Side-chain changes in a nanobody against a Fido domain-containing protein

A helical arginine marks this site on the Fido domain-containing protein from unclassified Candidatus Naiadarchaeales. In the starting model, it forms a salt bridge with one nanobody residue while lying close to the positive charge of another. All structures and outcomes here come from computation, and none from experiment.

Target sequence: MKFGLKKGDVLEINRALGGNLRSESSLDFAFTAAAEKSDRRKLALLWRAILIDHPFDDANKRTVAAITRLYAQAKGLKIEPNRLAKEILNVSKNNIHDLKTVERRIKYATTGN

Starting nanobody: QVQLQESGGGLVQPGGSLRLSCAASGRTGLFAFMSWFRQAPGKEREFVAVALKRFEETFYADSVQGRFTVSRDDAKNTVYLQMNSLKPEDTAVYYCAIRVLSGGSDYTDYWGQGTQVTVSS

Predicted complex (target, then binder):
């Protein structure tokens, strides 16, 4: 199944998780850059935009976890919960900007059992 | 317009259980984002749990993970919060909320009046 997440979906998910939008600019850039890219590259752009640039005042990490679970569901993948939590923290703490690296961390968290 | 009504709060001993309900009336599509929040005396309101209908997924605050379970009854437009292994730290007013975009980047929030949960021996 195709991963069809829109900006509005991300905003509503964050809102449901207790956050509020602070700035749209990183998300706008991410969705523009994601145009015609693979679903995993699109998710990597969202990880970077949310975990590093903090477009929300709260629930940035939970929002990334939620959209990653939606990605896995759409692709028929399984989430390894401990790996997902660890990789989200690693990208956030270490300001990992390299998209190939972020994609590998997503793959590690979404192919485990 | 949406109205939310919580019920099921009460006094319970540590280790006990309670089940909260939140019934919604009004626009059906907004019920996809029904969340639980809580506010302890002197603290800010904090996220507790959500069941996302569209994605069939649930999310919890770290402090309640493994002890609380959120579920939905879409036929009744109702969301539930099963609270097990309750601790004194869970004492708070629990609120049901729908927090959605109303157009563009504008948000519309609907809150219930809350239900008191007190965990005390």

Numbering is sequential along each chain and follows no antibody scheme. That arginine is the target's Arg15. Each round changes the binder and compares it with the reference, the best design so far.

Round 1. Glu57 to Phe is paired with Tyr107 to Val. In CDR2, Glu57 forms a salt bridge with target Arg69 and touches Leu70, while Tyr107 in CDR3 lies against target Arg15 and Leu21. With these changes, the predicted association improves greatly, and the variant becomes the reference. Phe57 covers target Ala66, Arg69 and Leu70, the binder's Phe37 and Phe59 gain contacts, and Val107 keeps only Arg15. Burying this largely nonpolar patch may be worth more than the salt bridge, although the changes are not separated.

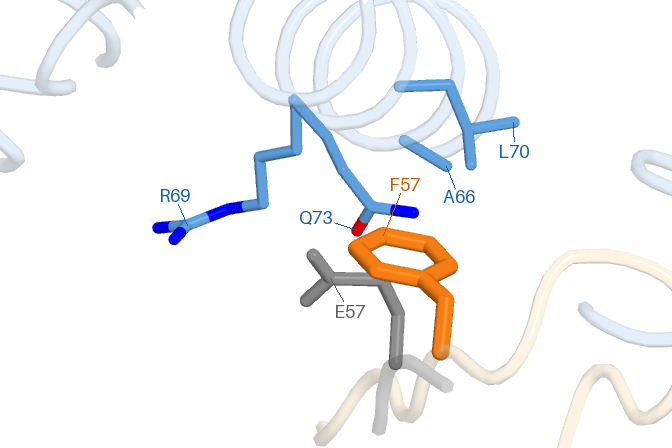
Glu57 to Phe beside target Ala66, Arg69, Leu70 and Gln73, with the old side chain gray, the new one orange and target residues blue. Here and below, any dashes link polar atoms that lie close in one sampled model; some don't hold up in repeat predictions, and the text doesn't count them.

Round 2. CDR1 takes Ala32 to Leu and Phe33 to Trp. Ala32 has no stable contact, and Phe33 rests on target Glu12. Binding is expected to increase, and both changes are carried forward. Trp33 hydrogen-bonds to Glu12 and lies over target Arg15 and Ala16, while Leu32 only grazes Glu12. The binder's Arg99 trades a hydrogen bond to the Arg15 backbone for a salt bridge with Glu12. An indole offers both a broad face and a hydrogen-bond donor, which plausibly suits this partly charged helix.

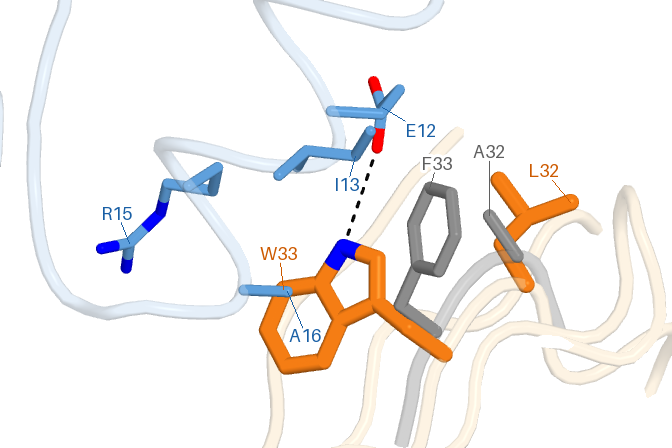
Phe33 to Trp and Ala32 to Leu near target Glu12, Ile13, Arg15 and Ala16.

Round 3. Leu52 to Phe and Phe55 to Asn both fall in CDR2. Leu52 touches target Ile13; Phe55 contacts target Leu5, Asp9 and Leu70, and its backbone hydrogen-bonds to Gln73. The modelled effect on binding is strongly negative, so the reference stands. Phe52 adds target Ala16, but Asn55 holds no lasting contact. A small polar amide is probably a poor replacement for a ring between leucines.

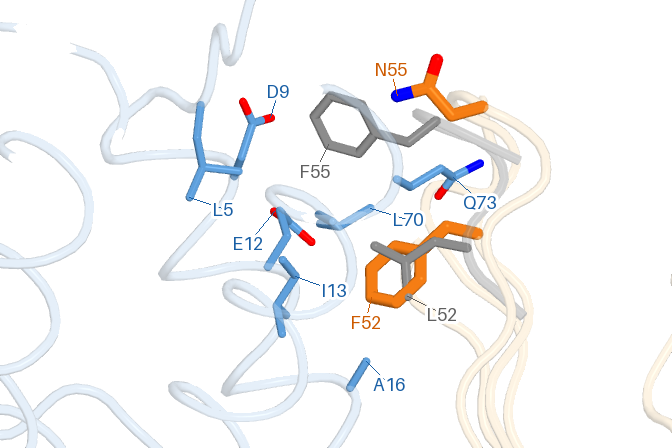
Phe55 to Asn and Leu52 to Phe with target Leu5, Asp9, Ile13, Ala16 and Leu70.

Round 4. Leu52 to Phe now accompanies Arg54 to Leu. Leu52 contacts target Ile13, and Arg54, also in CDR2, forms a salt bridge with target Asp9. Carrying these changes, the binder is predicted to attach far less firmly, and they are dropped. Phe52 again reaches Ile13 and Ala16. Leu54 still touches Asp9 but cannot pair with its charge, a likely source of the loss.

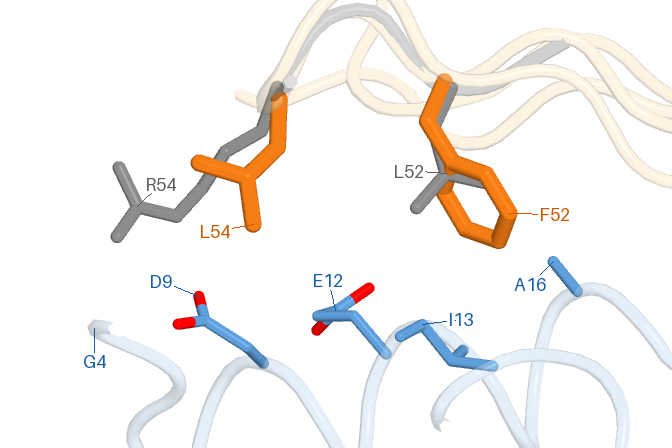
Leu52 to Phe and Arg54 to Leu near target Asp9, Ile13 and Ala16.

Round 5. Phe55 to Asn is combined with Asp109 to Thr. Phe55 sits against target Leu5, Asp9 and Leu70, and Asp109 in CDR3 forms the salt bridge with target Arg15. The complex is computed to bind far less tightly than the reference, which is retained. The variant cannot be placed reliably, so its contacts are unknown. Removing a nonpolar anchor and a charge pair together may leave too little to hold it.

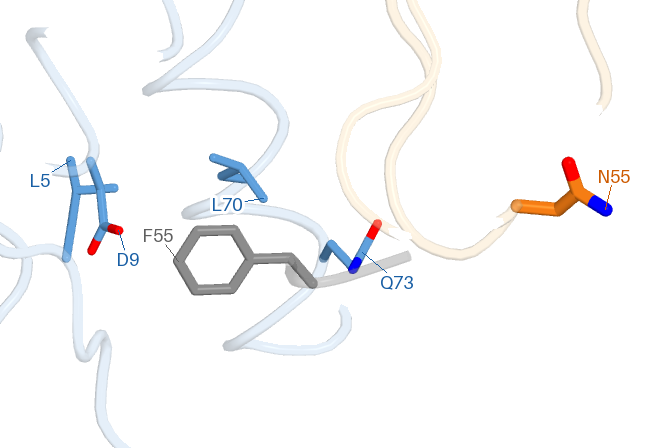
Phe55 to Asn, overlaid on the reference pose, with target Leu5, Asp9, Leu70 and Gln73.

Round 6. Leu52 to Phe is tested with Gly103 to Ser. Leu52 meets target Ile13, while Gly103 in CDR3 has no regular partner. With these changes, the predicted association seems to hold, and the reference stays. Phe52 touches Ile13 and Ala16, and Ser103 stays out of contact. The ring thus appears tolerated, which points to Asn55 and Leu54 as the liabilities in rounds 3 and 4.

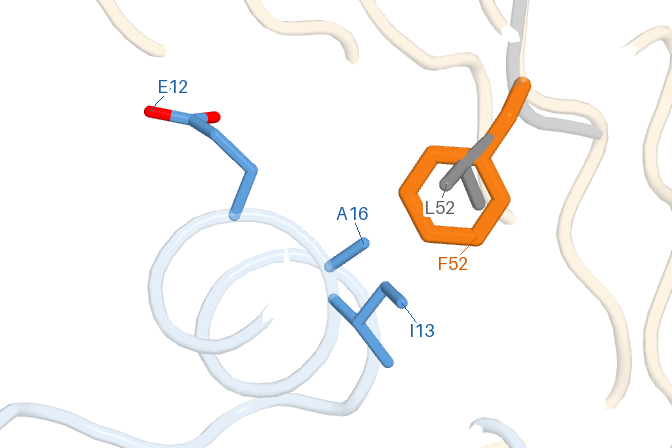
Leu52 to Phe beside target Glu12, Ile13 and Ala16.

Round 7. The changes are Leu52 to Arg and Phe59 to Leu. Leu52 touches target Ile13, and Phe59 in CDR2 spans target Leu17, Ala65, Ala66 and Arg69. Binding is expected to fall sharply relative to the reference, and neither change is kept. The pose shifts, leaving Arg52 just brushing target Leu70 and Leu59 without a stable partner; the binder's Trp33, Arg54 and Phe55 also lose contacts. A charge facing Ile13 and a smaller side chain at 59 could each disturb the nonpolar center.

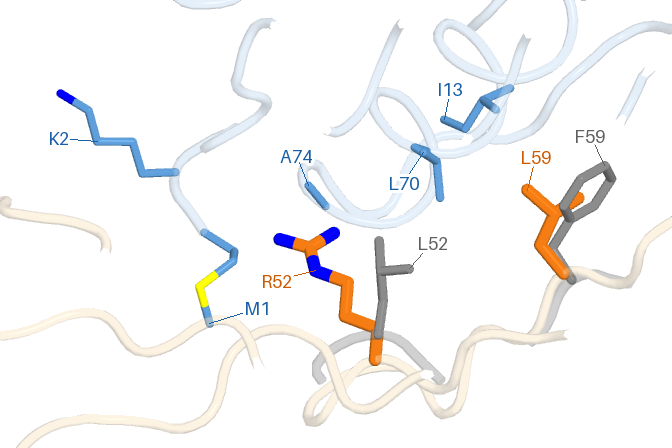
Phe59 to Leu and Leu52 to Arg, with the old binder overlaid on the new pose, near target Ile13, Leu70 and Ala74.

Round 8. Phe57 to Ile joins Phe59 to Leu. Together, the two rings cover target Leu17, Ala65, Ala66, Arg69 and Leu70. The predicted effect on binding is strongly negative, and the reference is unchanged. Ile57 retains only Leu70, and Leu59 only Ala66. Hydrophobicity alone seems insufficient here, perhaps because branched aliphatic chains cannot cover a helix face as flat rings do.

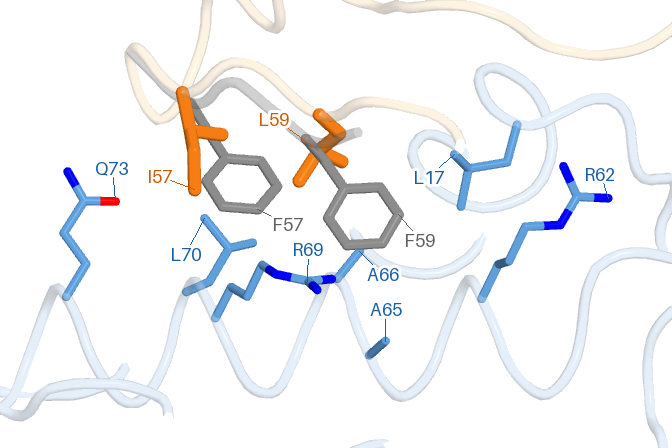
Phe59 to Leu and Phe57 to Ile against target Leu17, Ala65, Ala66, Arg69 and Leu70.

Round 9. Leu52 to Ala comes with Arg99 to Trp. Leu52 contacts target Ile13; Arg99 in CDR3 pairs with target Glu12, close to the like charge of Arg15. Carrying both, the binder is expected to attach much less firmly, so they are discarded. The model finds no dependable arrangement for the complex. Alanine may be too short to reach Ile13, and tryptophan cannot form the salt bridge, but their shares are unresolved.

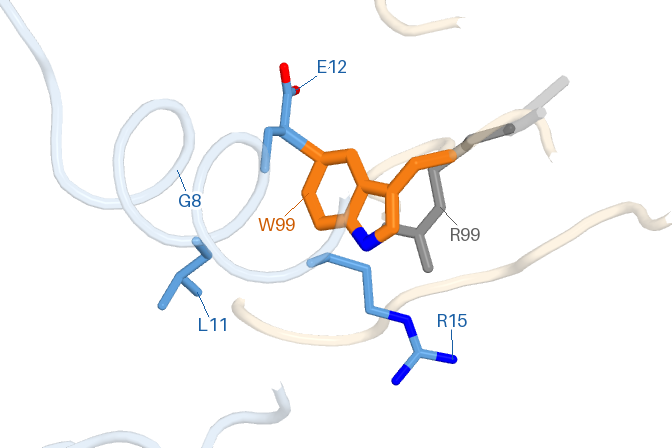
Arg99 to Trp near target Gly8, Leu11, Glu12 and Arg15.

Round 10. Trp33 to Phe is made alongside Phe55 to Tyr. Trp33 hydrogen-bonds to target Glu12 and covers Arg15 and Ala16, while Phe55 contacts target Leu5, Asp9 and Leu70. The complex is predicted to bind less tightly than the reference, which remains in place. Phe33 touches the same residues without the hydrogen bond. Tyr55 keeps Leu70 and the backbone bond to target Gln73 but leaves Leu5 and Asp9. Either loss could contribute.

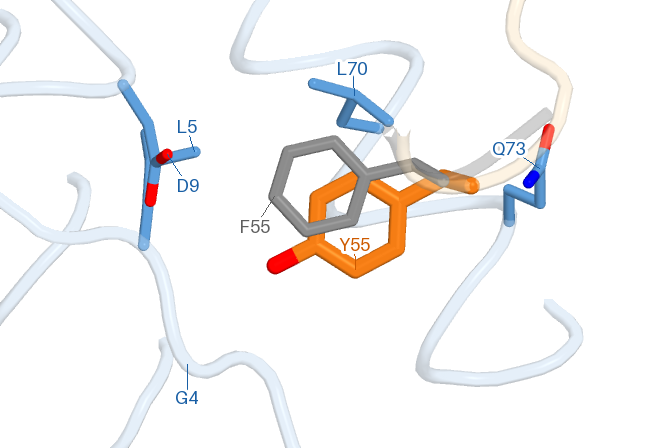
Phe55 to Tyr among target Leu5, Asp9, Leu70 and Gln73.

Round 11. CDR2 takes Val50 to Gln and Phe57 to Tyr. Val50 lightly touches target Ala16 and Leu17, and Phe57 lies on target Ala66, Arg69 and Leu70. With these changes, the modelled association deteriorates severely, and the reference stands. No trustworthy pose emerges. Both changes bring polar groups to largely nonpolar surfaces, where they might be buried without partners.

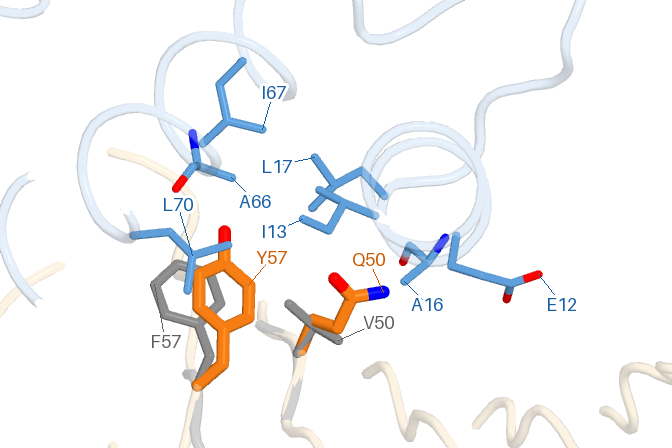
Phe57 to Tyr and Val50 to Gln, overlaid on the reference pose, with target Ala16, Leu17, Ala66 and Leu70.

Round 12. CDR3 takes Arg99 to His and Asp109 to Glu. The old residues form salt bridges with target Glu12 and Arg15, respectively. Binding is expected to decrease steeply, so neither change is adopted. The binder sits in a different pose, with His99 hydrogen-bonded to target Gln73 and Glu109 out of contact. Histidine is shorter and mostly neutral, and glutamate is longer than aspartate, so the original charge pairs may help set the orientation.

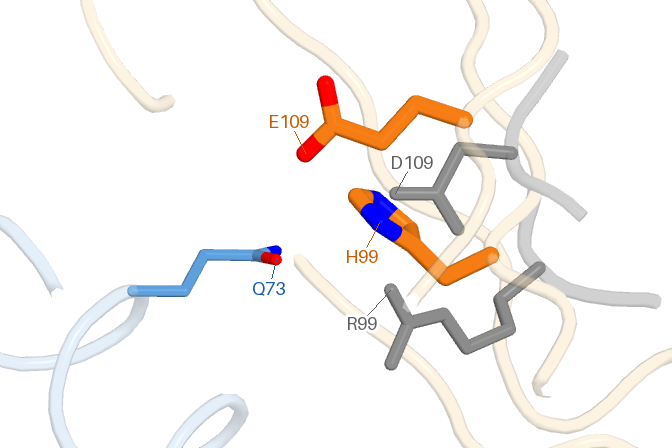
Arg99 to His and Asp109 to Glu, with the old binder overlaid on the new pose and target Gln73 drawn.

Round 13. Leu52 to Phe is paired with Val107 to Lys. Leu52 touches target Ile13, and Val107 by now has no consistent contact. The computed effect on binding is positive, and the variant becomes the reference. Phe52 reaches Ile13 and Ala16, and Lys107 forms a salt bridge with target Glu12. Since Phe52 gives no evident gain in round 6, the new charge pair is the likelier cause.

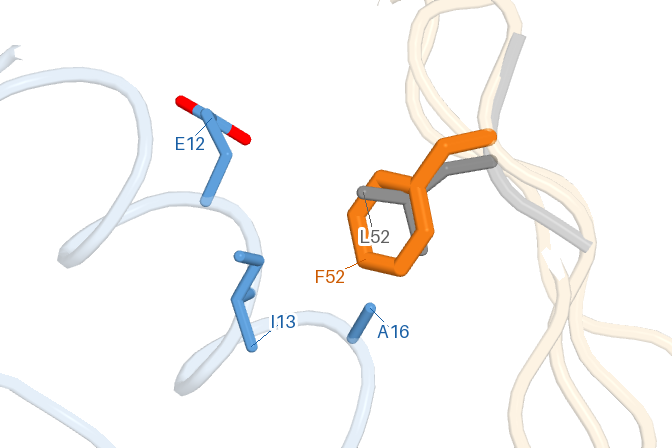
Leu52 to Phe next to target Glu12, Ile13 and Ala16.

Round 14. Phe55 to Leu accompanies Arg99 to Lys. Phe55 contacts target Leu5, Asp9 and Leu70 and bonds to Gln73 through its backbone; Arg99 pairs with target Glu12. Carrying these changes, the binder is predicted to attach less firmly, and the reference stays. Lys99 preserves the salt bridge, whereas Leu55 touches only target Ile13 and Leu70 and loses the backbone bond. The contacts therefore point more to the missing ring than to the lysine.

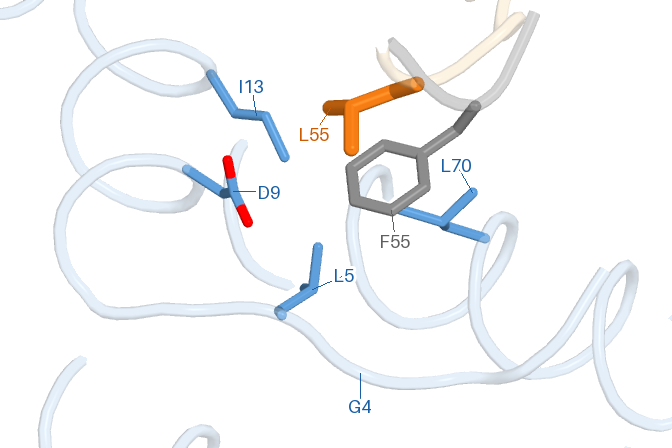
Phe55 to Leu among target Leu5, Asp9, Ile13 and Leu70.

Round 15. Trp33 to Phe and Phe55 to Tyr are applied to the current reference. Trp33 hydrogen-bonds to target Glu12, and Phe55 lies against target Leu5, Asp9 and Leu70. The complex is modelled as binding less tightly, and the pair is set aside. Here Tyr55 keeps those contacts and adds a hydrogen bond to Asp9, while Phe33 loses Glu12 altogether. The missing indole hydrogen bond is common to this round and round 10, making it a plausible, though not isolated, cause.

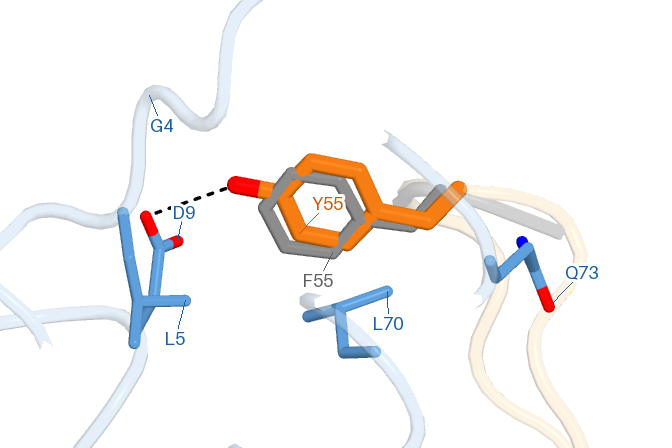
Phe55 to Tyr with target Gly4, Leu5, Asp9, Leu70 and Gln73.

Round 16. Ser35 to Arg is combined with Phe57 to Tyr. Ser35 in CDR1 hydrogen-bonds to the backbone of target Ala16, and Phe57 covers target Ala66, Arg69 and Leu70. With these changes, the predicted association deteriorates greatly, leaving the reference as it is. Arg35 bonds to the backbone of target Arg15 and Ala16, but the binder's Phe37 loses target Leu17 and Gly18. Tyr57 touches only Leu70 and Gln73. The long arginine may prop the surfaces apart, or the hydroxyl may displace the ring.

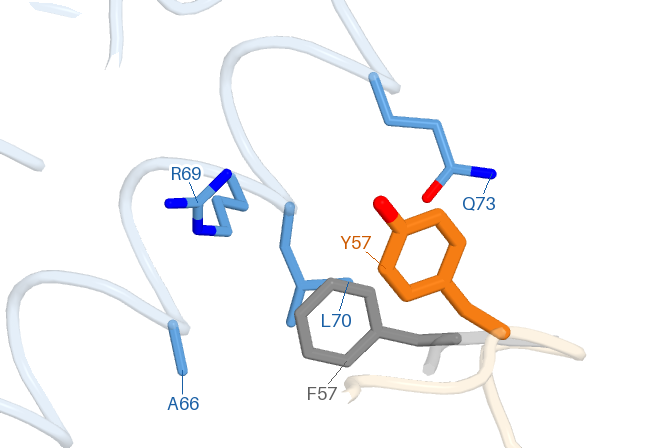
Phe57 to Tyr beside target Ala66, Arg69, Leu70 and Gln73.

Round 17. The changes are Arg54 to Phe and Arg99 to Glu. Arg54 pairs with target Asp9 and hydrogen-bonds to the Gly4 backbone, while Arg99 pairs with target Glu12. Binding is expected to drop far below that of the reference, and both changes are dropped. Phe54 finds no lasting partner, and Glu99 sits near the like charge of Glu12. Lost salt bridges and added repulsion probably account for the result.

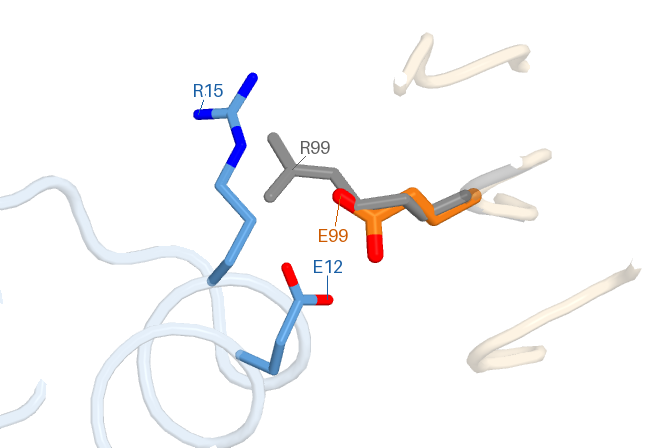
Arg99 to Glu near target Glu12 and Arg15.

The best design overall is the round 13 variant, which carries Leu32, Trp33, Phe52, Phe57 and Lys107. It is predicted to bind far better than the starting nanobody, and its interface is modelled with confidence.

Final nanobody: QVQLQESGGGLVQPGGSLRLSCAASGRTGLFLWMSWFRQAPGKEREFVAVAFKRFEFTFYADSVQGRFTVSRDDAKNTVYLQMNSLKPEDTAVYYCAIRVLSGGSDKTDYWGQGTQVTVSS

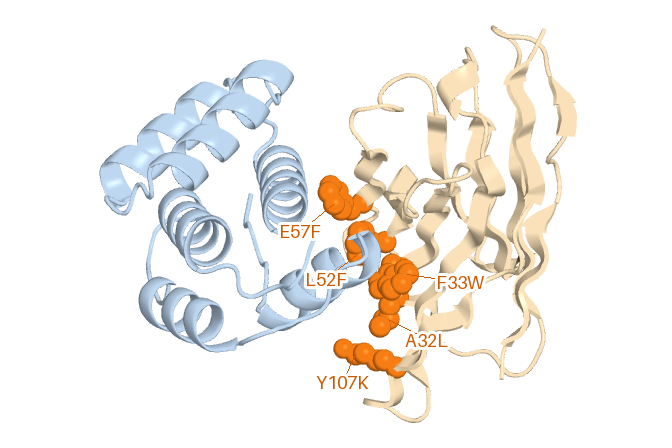
The final complex, with the target pale blue, the binder pale orange and the side chains that differ from the start shown as orange spheres.

The predictions favor an aromatic center bordered by matched charges, although every round pairs changes and individual roles remain inferences. The binder's Phe55, Phe57 and Phe59 cover the target surface running from Leu5 through Leu70 and Ala66 to Leu17. Position 52 accepts Leu or Phe against target Ile13, and Trp33 combines coverage of target Arg15 and Ala16 with a hydrogen bond to Glu12. Around this center, the models prefer positive side chains at 54 for target Asp9 and at 99 and 107 for target Glu12, with Asp109 opposite target Arg15. They disfavor variants that replace the central phenylalanines with aliphatic or more polar residues, remove or reverse these charges, or put long polar side chains at 35, 50 or 52.